The starting design is a 64-residue minibinder that lays two helices against its target, an ArsR/SmtB family transcription factor from Rathayibacter. Nothing here was measured: every structure and every effect on binding is a prediction.

Target sequence: MTSEPGTPDVPALPPEVLLTQAVLAKKNGEVIRALWGETGMYFGDLKRSVDMTDASLSRCLSTLESAGIVRVSTHLPPGGRRGVSVMYSIDTERFDEVLNGFTLWIKSNHTP

Starting design: NELPYEDLTFAQKLYRIRDAIQEVMRIKPISDGELRKIAVYLYLQFVVGGDPNALEEFKKEMLQ

Backbone model:
């Protein structure tokens, strides 16, 4: 049996790391990276900071908000026009909770 | 010897991060709080940022 070039075998990621992976997949991770260390960003600011479509960014923000990782706050738009501006920020405590499985896995001495 | 960064899967990248951190932990203690911060940093640099040198730079910094 021959292994494919460029793809060494690694064990499957454990379920607790797969959950972290589902939340922190590359597009979601890009949003987290853009927000990291910021007090907050509007959708337009985020869009200029990431390489994805409006639809993709909206889905990422929805996923991260549902997981509690992204918080949403509202601001009145300049000039008092209809609607409100939405600002996105990171809930770092919740982010730490989601990463708990990942950090425990990193500490493990098991080599599967 | 090792696969180039461009050919790594997501799982392979996570195992690379784990290996790098464990390599440092064999030599110096890392608290749970520090471990979390390091794991986030390396994930954001190595996986999200695509910096193929992030793990070697981390090891150099930690093991000076």
């Amino acid at each position: 049996m021959t292994s494919e070039p460029g793809t060494p075998d690694v064990p499957a990621l454990p379920p607790e790391v797969l959950l972290t992976q589902a939340v922190l997949a590359k597009k979601n991770g890009e949003v987290i990276r853009a927000l990291w260390g910021e007090t907050g960003m509007y959708f337009g600011d985020l869009k200029r900071s990431v390489d994805m479509t409006d639809a993709s960014l909206s889905r990422c923000l929805s996923t991260l908000e549902s997981a509690g990782i992204v918080r949403v706050s509202t601001h009145l738009p300049p000039g008092g026009r209809r609607g409100v501006s939405v600002m996105y920020s990171i809930d770092t405590e919740r982010f730490d909770e989601v990463l708990n499985g990942f950090t425990l896995w990193i500490k493990s001495n098991h080599t599967p | 010897n090792e696969l180039p960064y461009e050919d790594l899967t997501f799982a392979q990248k996570l195992y690379r991060i784990r290996d790098a951190i464990q390599e440092v932990m064999r030599i110096k203690p890392i608290s749970d709080g520090e471990l979390r911060k390091i794991a986030v940093y390396l994930y954001l640099q190595f996986v999200v940022g695509g910096d193929p040198n992030a793990l070697e730079e981390f090891k150099k910094e930690m093991l000076q």

The binder's first helix sets Leu14, Tyr15 and Arg18 against the target's Trp105, while also touching its N-terminal loop. On the second helix, binder Asp32 and Arg36 form salt bridges with target Lys107 and Asp96, and binder Tyr43 rests on target Leu24.

Each round changes the parent, meaning the best design so far. Changes are carried forward only if the variant beats it.

## Round 1: positions 2, 14 and 43

The Glu2→Ser + Leu14→Met + Tyr43→His substitution is predicted to enhance affinity greatly, and becomes the parent. Met14 keeps leucine's contacts with target Leu13, Phe102 and Trp105, while position 2 makes no lasting contact either way. His43 gives up tyrosine's hydrogen bond to the target's Leu24 backbone, but bonds to Thr20 and packs against Thr20, Leu24 and Phe102. The smaller ring may fit better, though the whole binder shifts and no single change can take the credit.

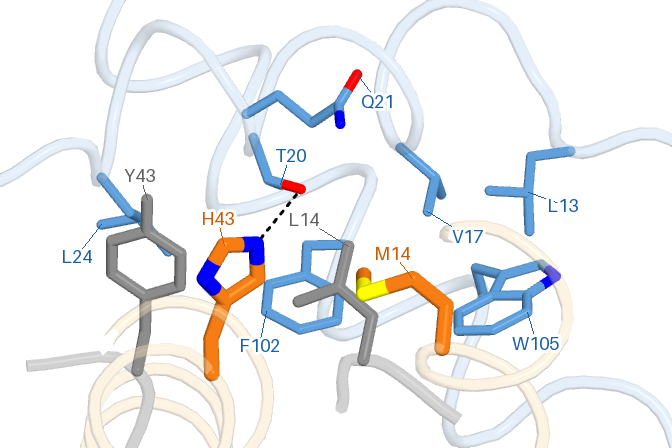
Leu14→Met and Tyr43→His near target Leu13, Thr20, Leu24, Phe102 and Trp105, with old side chains gray, new ones orange and target residues blue. Only one of the repeated predictions is pictured each time, with dashes for its possible hydrogen bonds; a bond that most other predictions lack is treated as absent in the text.

## Round 2: positions 10 and 18

For Phe10→Tyr + Arg18→Ile, the predicted verdict is strongly destabilizing for binding. The variant has no reliable placement on the target. In the parent, Phe10 touches target Leu13, Leu18 and Gln21, while Arg18 lies on target Trp105 and Ile106 and hydrogen-bonds to the Ser108 backbone. Isoleucine's side chain cannot make that bond, which may be part of the trouble.

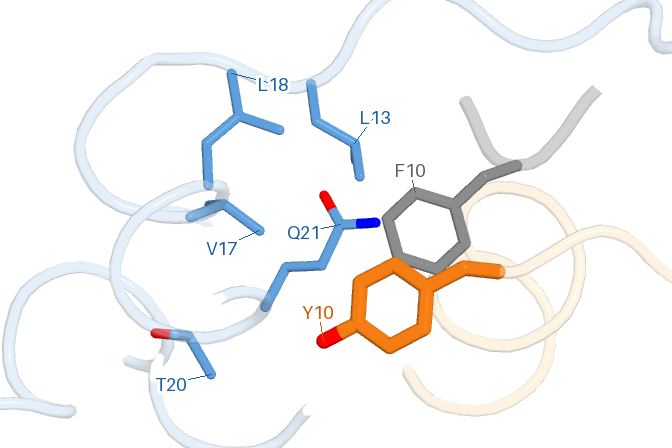
Phe10→Tyr beside target Leu13, Leu18 and Gln21.

## Round 3: positions 18 and 32

What Arg18→Ser + Asp32→Gln does to predicted binding, relative to the parent, is reduce it. Short Ser18 still touches target Trp105 but no longer reaches Ile106 or Ser108. Gln32 exchanges the salt bridge with target Lys107 for hydrogen bonds to Lys107 and Thr103. Lost reach and lost charge pairing could both contribute.

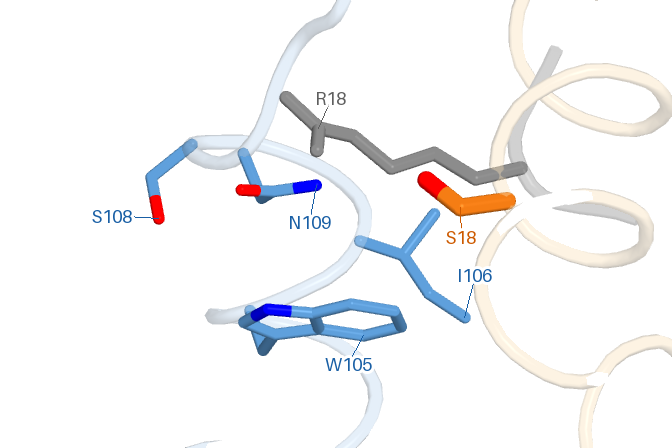
Arg18→Ser beside target Trp105, Ile106 and Ser108.

## Round 4: positions 21 and 22

The Ile21→Val + Gln22→Arg substitution reduces predicted affinity. Local contacts do not explain why: Val21 still meets target Ile106, and Arg22 keeps the hydrogen bonds to the Ile106 and Ser108 backbone. The losses lie farther off, where binder Arg36 drops its salt bridge with target Asp96 and binder His43 leaves target Thr20.

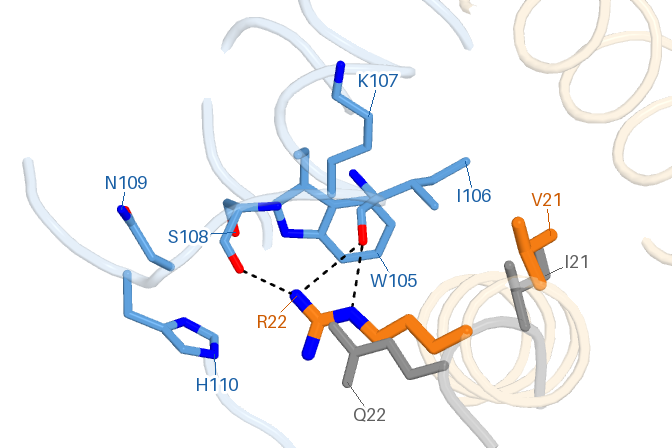
Ile21→Val and Gln22→Arg near target Ile106, Lys107 and Ser108.

## Round 5: positions 10, 26 and 39

With Phe10→Trp + Arg26→Lys + Ala39→Ile, the computed verdict is a large destabilization of binding. Trp10 loses target Leu18, and position 26 stays off the interface. Ile39 adds target Thr103 and Ile106 to alanine's contact with Phe102, yet binder His43 loses target Thr20 and Phe102. Extra bulk may be propping the surfaces apart, so more contacts at one position need not mean a better fit.

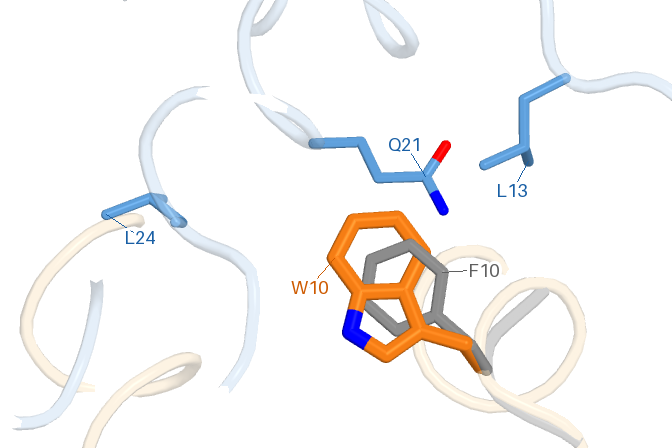
Phe10→Trp near target Leu13, Gln21 and Leu24, with the old binder overlaid on the new pose.

## Round 6: positions 25 and 39

What Met25→Gln + Ala39→Thr does to modelled binding is weaken it sharply, leaving no dependable pose. In the parent, Met25 lies along target Lys107 and Ala39 sits against target Phe102. Both replacements are more polar, and threonine, like isoleucine, branches close to the backbone, where room may be scarce.

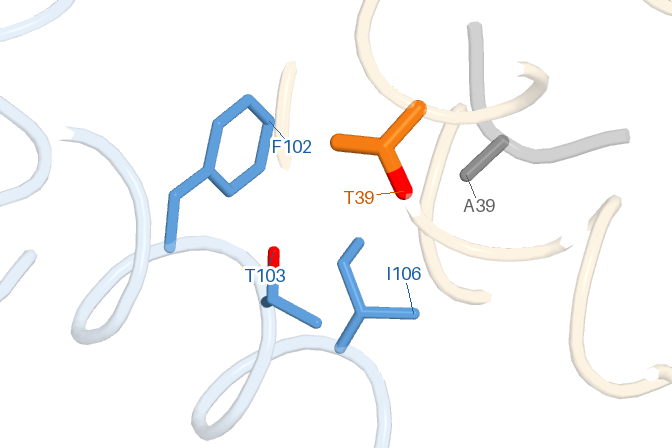
Ala39→Thr beside target Phe102, Thr103 and Ile106.

## Round 7: positions 25 and 36

The Met25→Ser + Arg36→Asn substitution is expected to reduce affinity greatly. Ser25 loses target Lys107, and neutral Asn36 keeps target Leu99 but forfeits the salt bridge to Asp96. Binder His43 also loses its bond to target Thr20. Both new side chains seem too short for their predecessors' jobs.

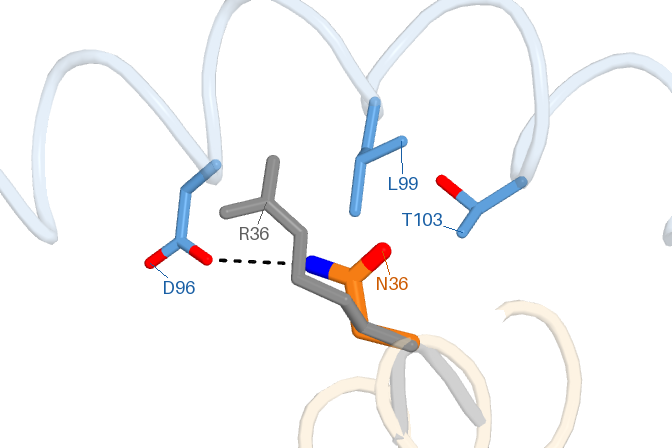
Arg36→Asn near target Asp96, Leu99 and Thr103, with the old binder overlaid on the new pose.

## Round 8: positions 10 and 14

For Phe10→Tyr + Met14→Tyr, the predicted verdict is stabilizing for binding, and this variant becomes the parent. Tyr14 keeps target Leu13, Phe102 and Trp105 and adds Val17 and Gln21, while Tyr10 retains only Gln21. Binder His43 trades target Thr20 and Phe102 for a hydrogen bond to the Leu24 backbone.

A broad ring at 14 plausibly fills this largely hydrophobic patch better, although the two changes are not separated. Since Tyr10 is tolerated here, suspicion for round 2 falls on Ile18.

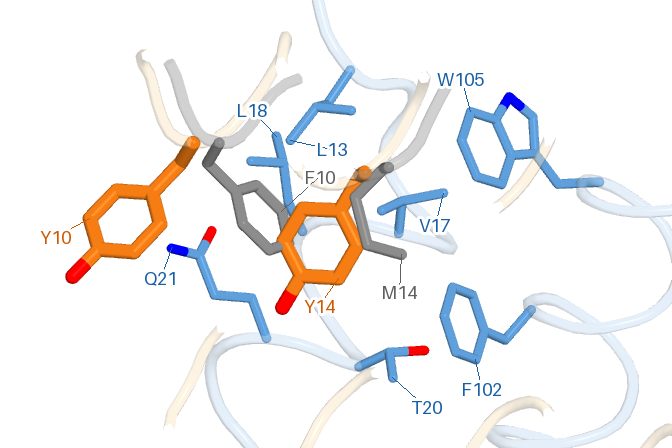
Phe10→Tyr and Met14→Tyr near target Leu13, Val17, Gln21, Phe102 and Trp105.

## Round 9: positions 40 and 45

Relative to the new parent, what Val40→Ile + Gln45→Glu does to predicted binding is reduce it. Val40 touches target Leu24 and Leu99, whereas the larger Ile40 touches only Leu99, hinting at a poorer fit. Position 45 makes no persistent contact, though an effect of its new charge cannot be excluded.

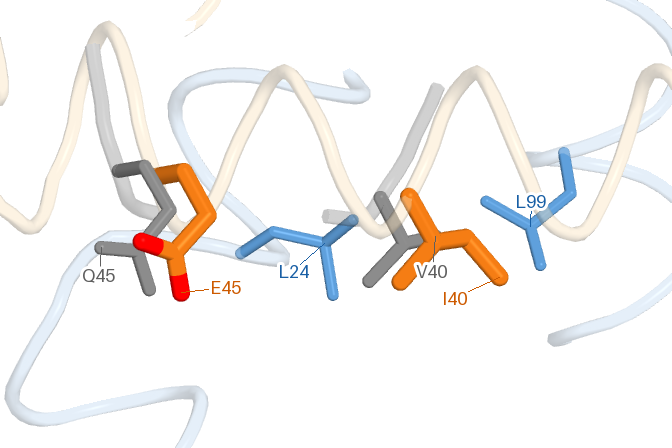
Val40→Ile and Gln45→Glu, shown with target Leu24 and Leu99.

## Round 10: positions 14, 27 and 43

The Tyr14→Leu + Ile27→Lys + His43→Tyr substitution greatly reduces predicted affinity. Leu14 gives up target Val17 and Gln21. Tyr43 gains target Phe102 but loses the bond to the Leu24 backbone, and position 27 remains out of contact. Two of these changes restore starting residues, suggesting that position 14, position 43 or both underlie the earlier gains.

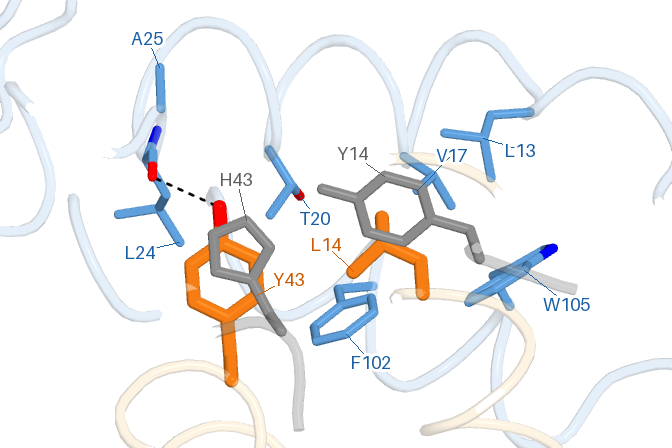
Tyr14→Leu and His43→Tyr near target Leu13, Val17, Leu24, Phe102 and Trp105.

## Round 11: positions 21 and 35

With Ile21→Val + Leu35→Gln, the modelled verdict is strongly destabilizing for binding. Val21 again keeps target Ile106, but Gln35 only grazes target Thr103 and Lys107, where leucine packed. Those residues offer a methyl group and a long carbon chain, which probably suit leucine better than a polar amide. Val21 may share the blame, as it also appears in round 4.

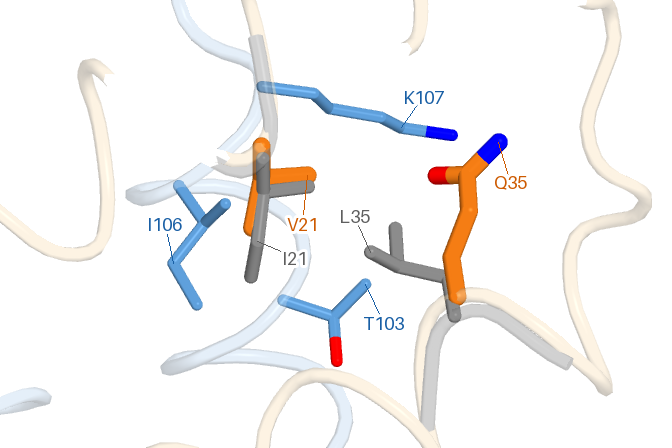
Ile21→Val and Leu35→Gln near target Thr103, Ile106 and Lys107.

## Round 12: positions 36 and 48

What Arg36→Gln + Val48→Asp does to computed binding is lower it. Gln36 packs against target Leu99 and Thr103 but loses both the salt bridge and the backbone hydrogen bond to Asp96. Asp48 keeps contact with target Lys26 and adds a bond to its backbone, apparently too little to compensate.

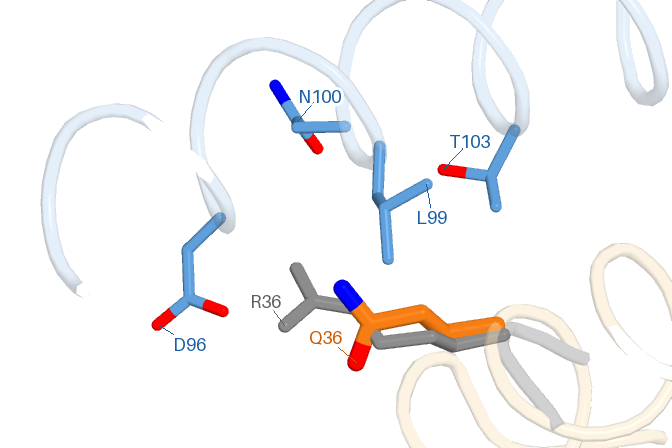
Arg36→Gln near target Asp96, Leu99 and Thr103.

## Round 13: positions 10, 25 and 36

The Tyr10→His + Met25→Glu + Arg36→His substitution is predicted to reduce affinity by a wide margin. His10 gains a hydrogen bond to target Gln21, but Glu25 loses target Lys107 despite their opposite charges. His36, shorter than arginine and mostly neutral, leaves target Asp96 and Leu99 and bonds to Thr103. The new bonds seem a poor exchange for the lost packing and salt bridge.

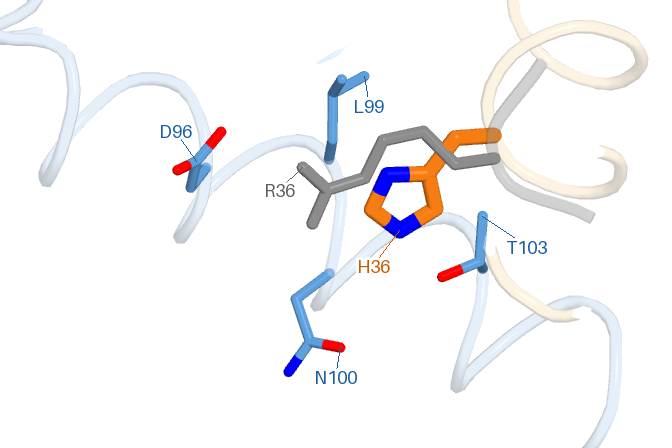
Arg36→His near target Asp96, Leu99 and Thr103.

## Round 14: positions 3, 14 and 36

For Leu3→Glu + Tyr14→Met + Arg36→Lys, the predicted verdict is destabilizing for binding. Glu3 still touches target Pro8, while Met14 gains target Thr20 but loses Val17 and Gln21. Lys36 preserves the salt bridge with target Asp96 and bonds to Asn100 instead of the Asp96 backbone. Binder His43 loses its bond to target Leu24. Keeping the charge pair is evidently not enough here.

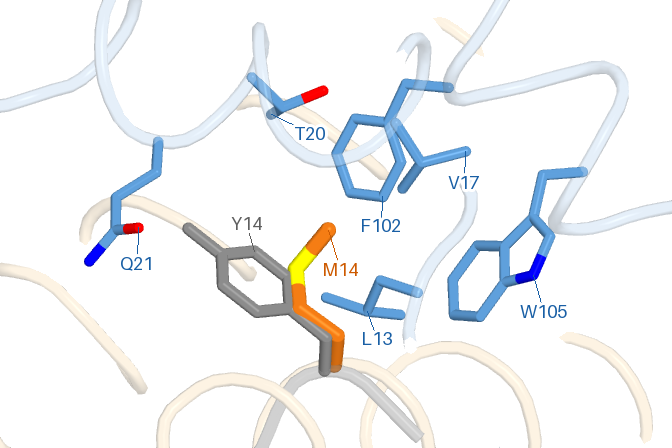
Tyr14→Met near target Leu13, Val17, Thr20, Gln21, Phe102 and Trp105.

## Round 15: positions 12 and 18

What Gln12→Lys + Arg18→Glu does to predicted binding is reduce it severely, and no trustworthy pose emerges. The parent's Gln12 bonds to the target's Pro8 backbone and touches Val10. Its Arg18 sits at the end of the target helix bearing Trp105 and Ile106. A helix's C-terminal end tends to favor positive charge, so glutamate may be especially unwelcome.

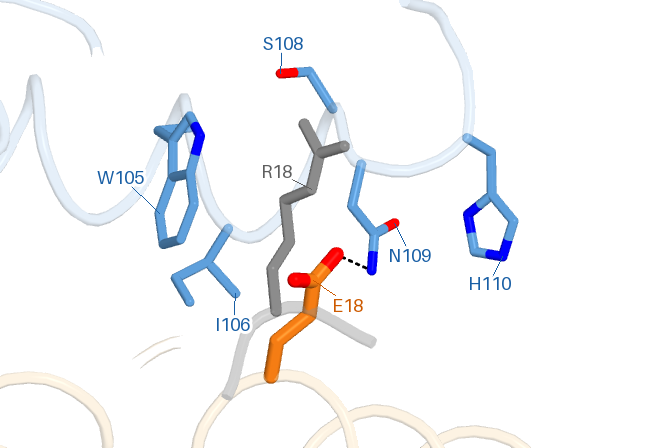
Arg18→Glu beside target Trp105, Ile106 and Ser108.

## Round 16: positions 11 and 18

The Ala11→Asp + Arg18→Phe substitution greatly reduces expected affinity, again without a reliable pose. Asp11 puts a charge where alanine met the target's hydrophobic Leu13. Phenylalanine could in principle pack against target Trp105, but cannot replace arginine's hydrogen bond to Ser108. Either change could be responsible.

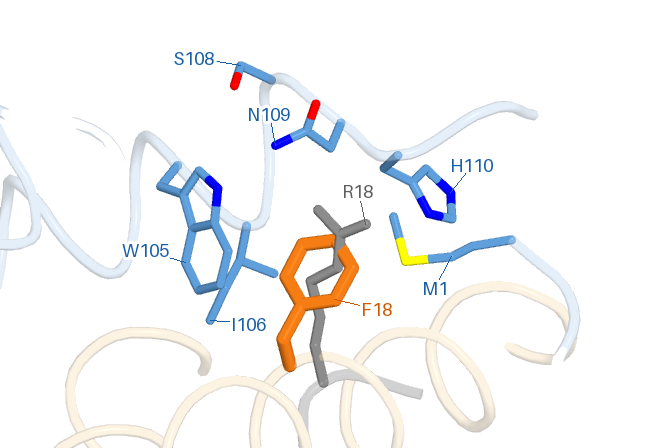
Arg18→Phe beside target Trp105, Ile106 and Ser108.

## Round 17: positions 14, 36 and 43

With Tyr14→Met + Arg36→Lys + His43→Thr, the computed verdict is a large loss of binding. Met14 again misses target Val17 and Gln21, and Lys36 again pairs with target Asp96. Thr43 touches target Leu24 without bonding to its backbone. Round 14 shares the first two changes and loses less, which points toward Thr43, though that variant also lacks the bond and differs at position 3.

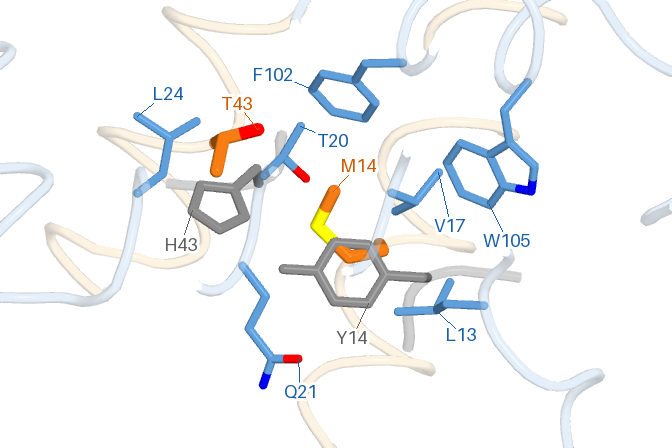
Tyr14→Met and His43→Thr near target Val17, Gln21, Leu24, Phe102 and Trp105.

## Round 18: positions 14 and 36

What Tyr14→Leu + Arg36→Tyr does to modelled binding is reduce it greatly. Leu14 falls short of target Val17 and Gln21, and uncharged Tyr36 keeps only target Leu99, losing Asp96. Binder Val40 also loses Leu99, and His43 its bond to target Leu24, so both helices appear less well seated.

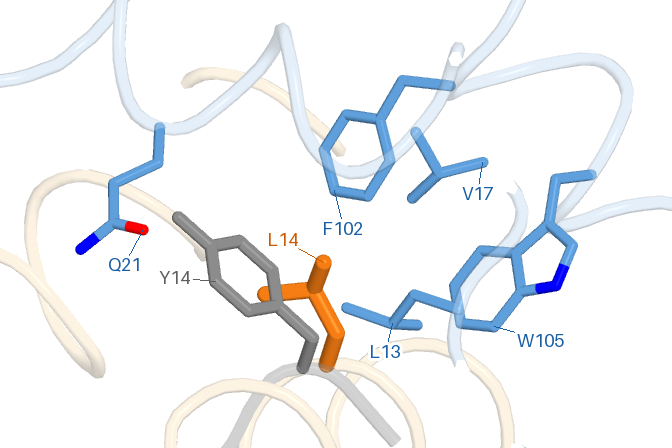
Tyr14→Leu near target Leu13, Val17, Gln21, Phe102 and Trp105.

## What this target wants

The best design overall comes from round 8 and is predicted to bind far better than the start, with a confidently modelled interface. It carries Glu2→Ser + Phe10→Tyr + Leu14→Tyr + Tyr43→His.

Final design: NSLPYEDLTYAQKYYRIRDAIQEVMRIKPISDGELRKIAVYLHLQFVVGGDPNALEEFKKEMLQ

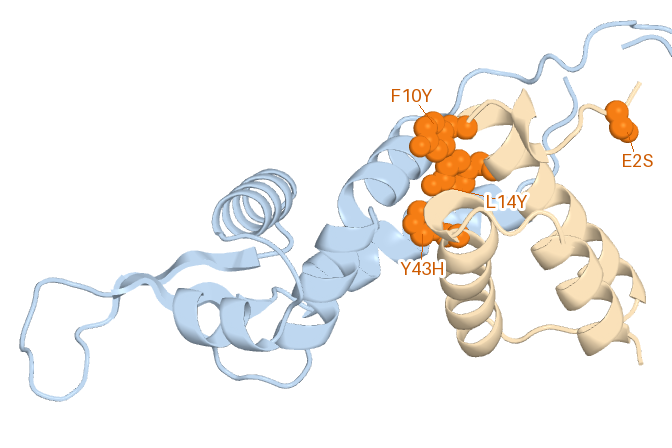
The whole final complex, with the target pale blue, the binder pale orange and side chains that differ from the start as orange spheres.

Every round combines changes, so preferences at single positions remain inferences. On the first helix, the predictions favor tyrosine at 14, spanning the target's patch from Leu13 and Val17 to Phe102 and Trp105. They favor arginine at 18, long enough to pack on target Trp105 and bond to Ser108, supported by the binder's hydrophobic Ile21 and Met25.

On the second helix, they favor binder Asp32 and Arg36 opposite target Lys107 and Asp96, with leucine between them at 35. Compact Ala39 and Val40 appear to suit the target's Phe102 and Leu99, and histidine is preferred at 43, beside target Leu24.

The predictions argue against replacing binder Arg18 or Arg36, shrinking Tyr14, enlarging 39 or 40, and putting polar side chains at 11, 25 or 35. New hydrogen bonds repeatedly fail to make up for lost packing or a lost salt bridge.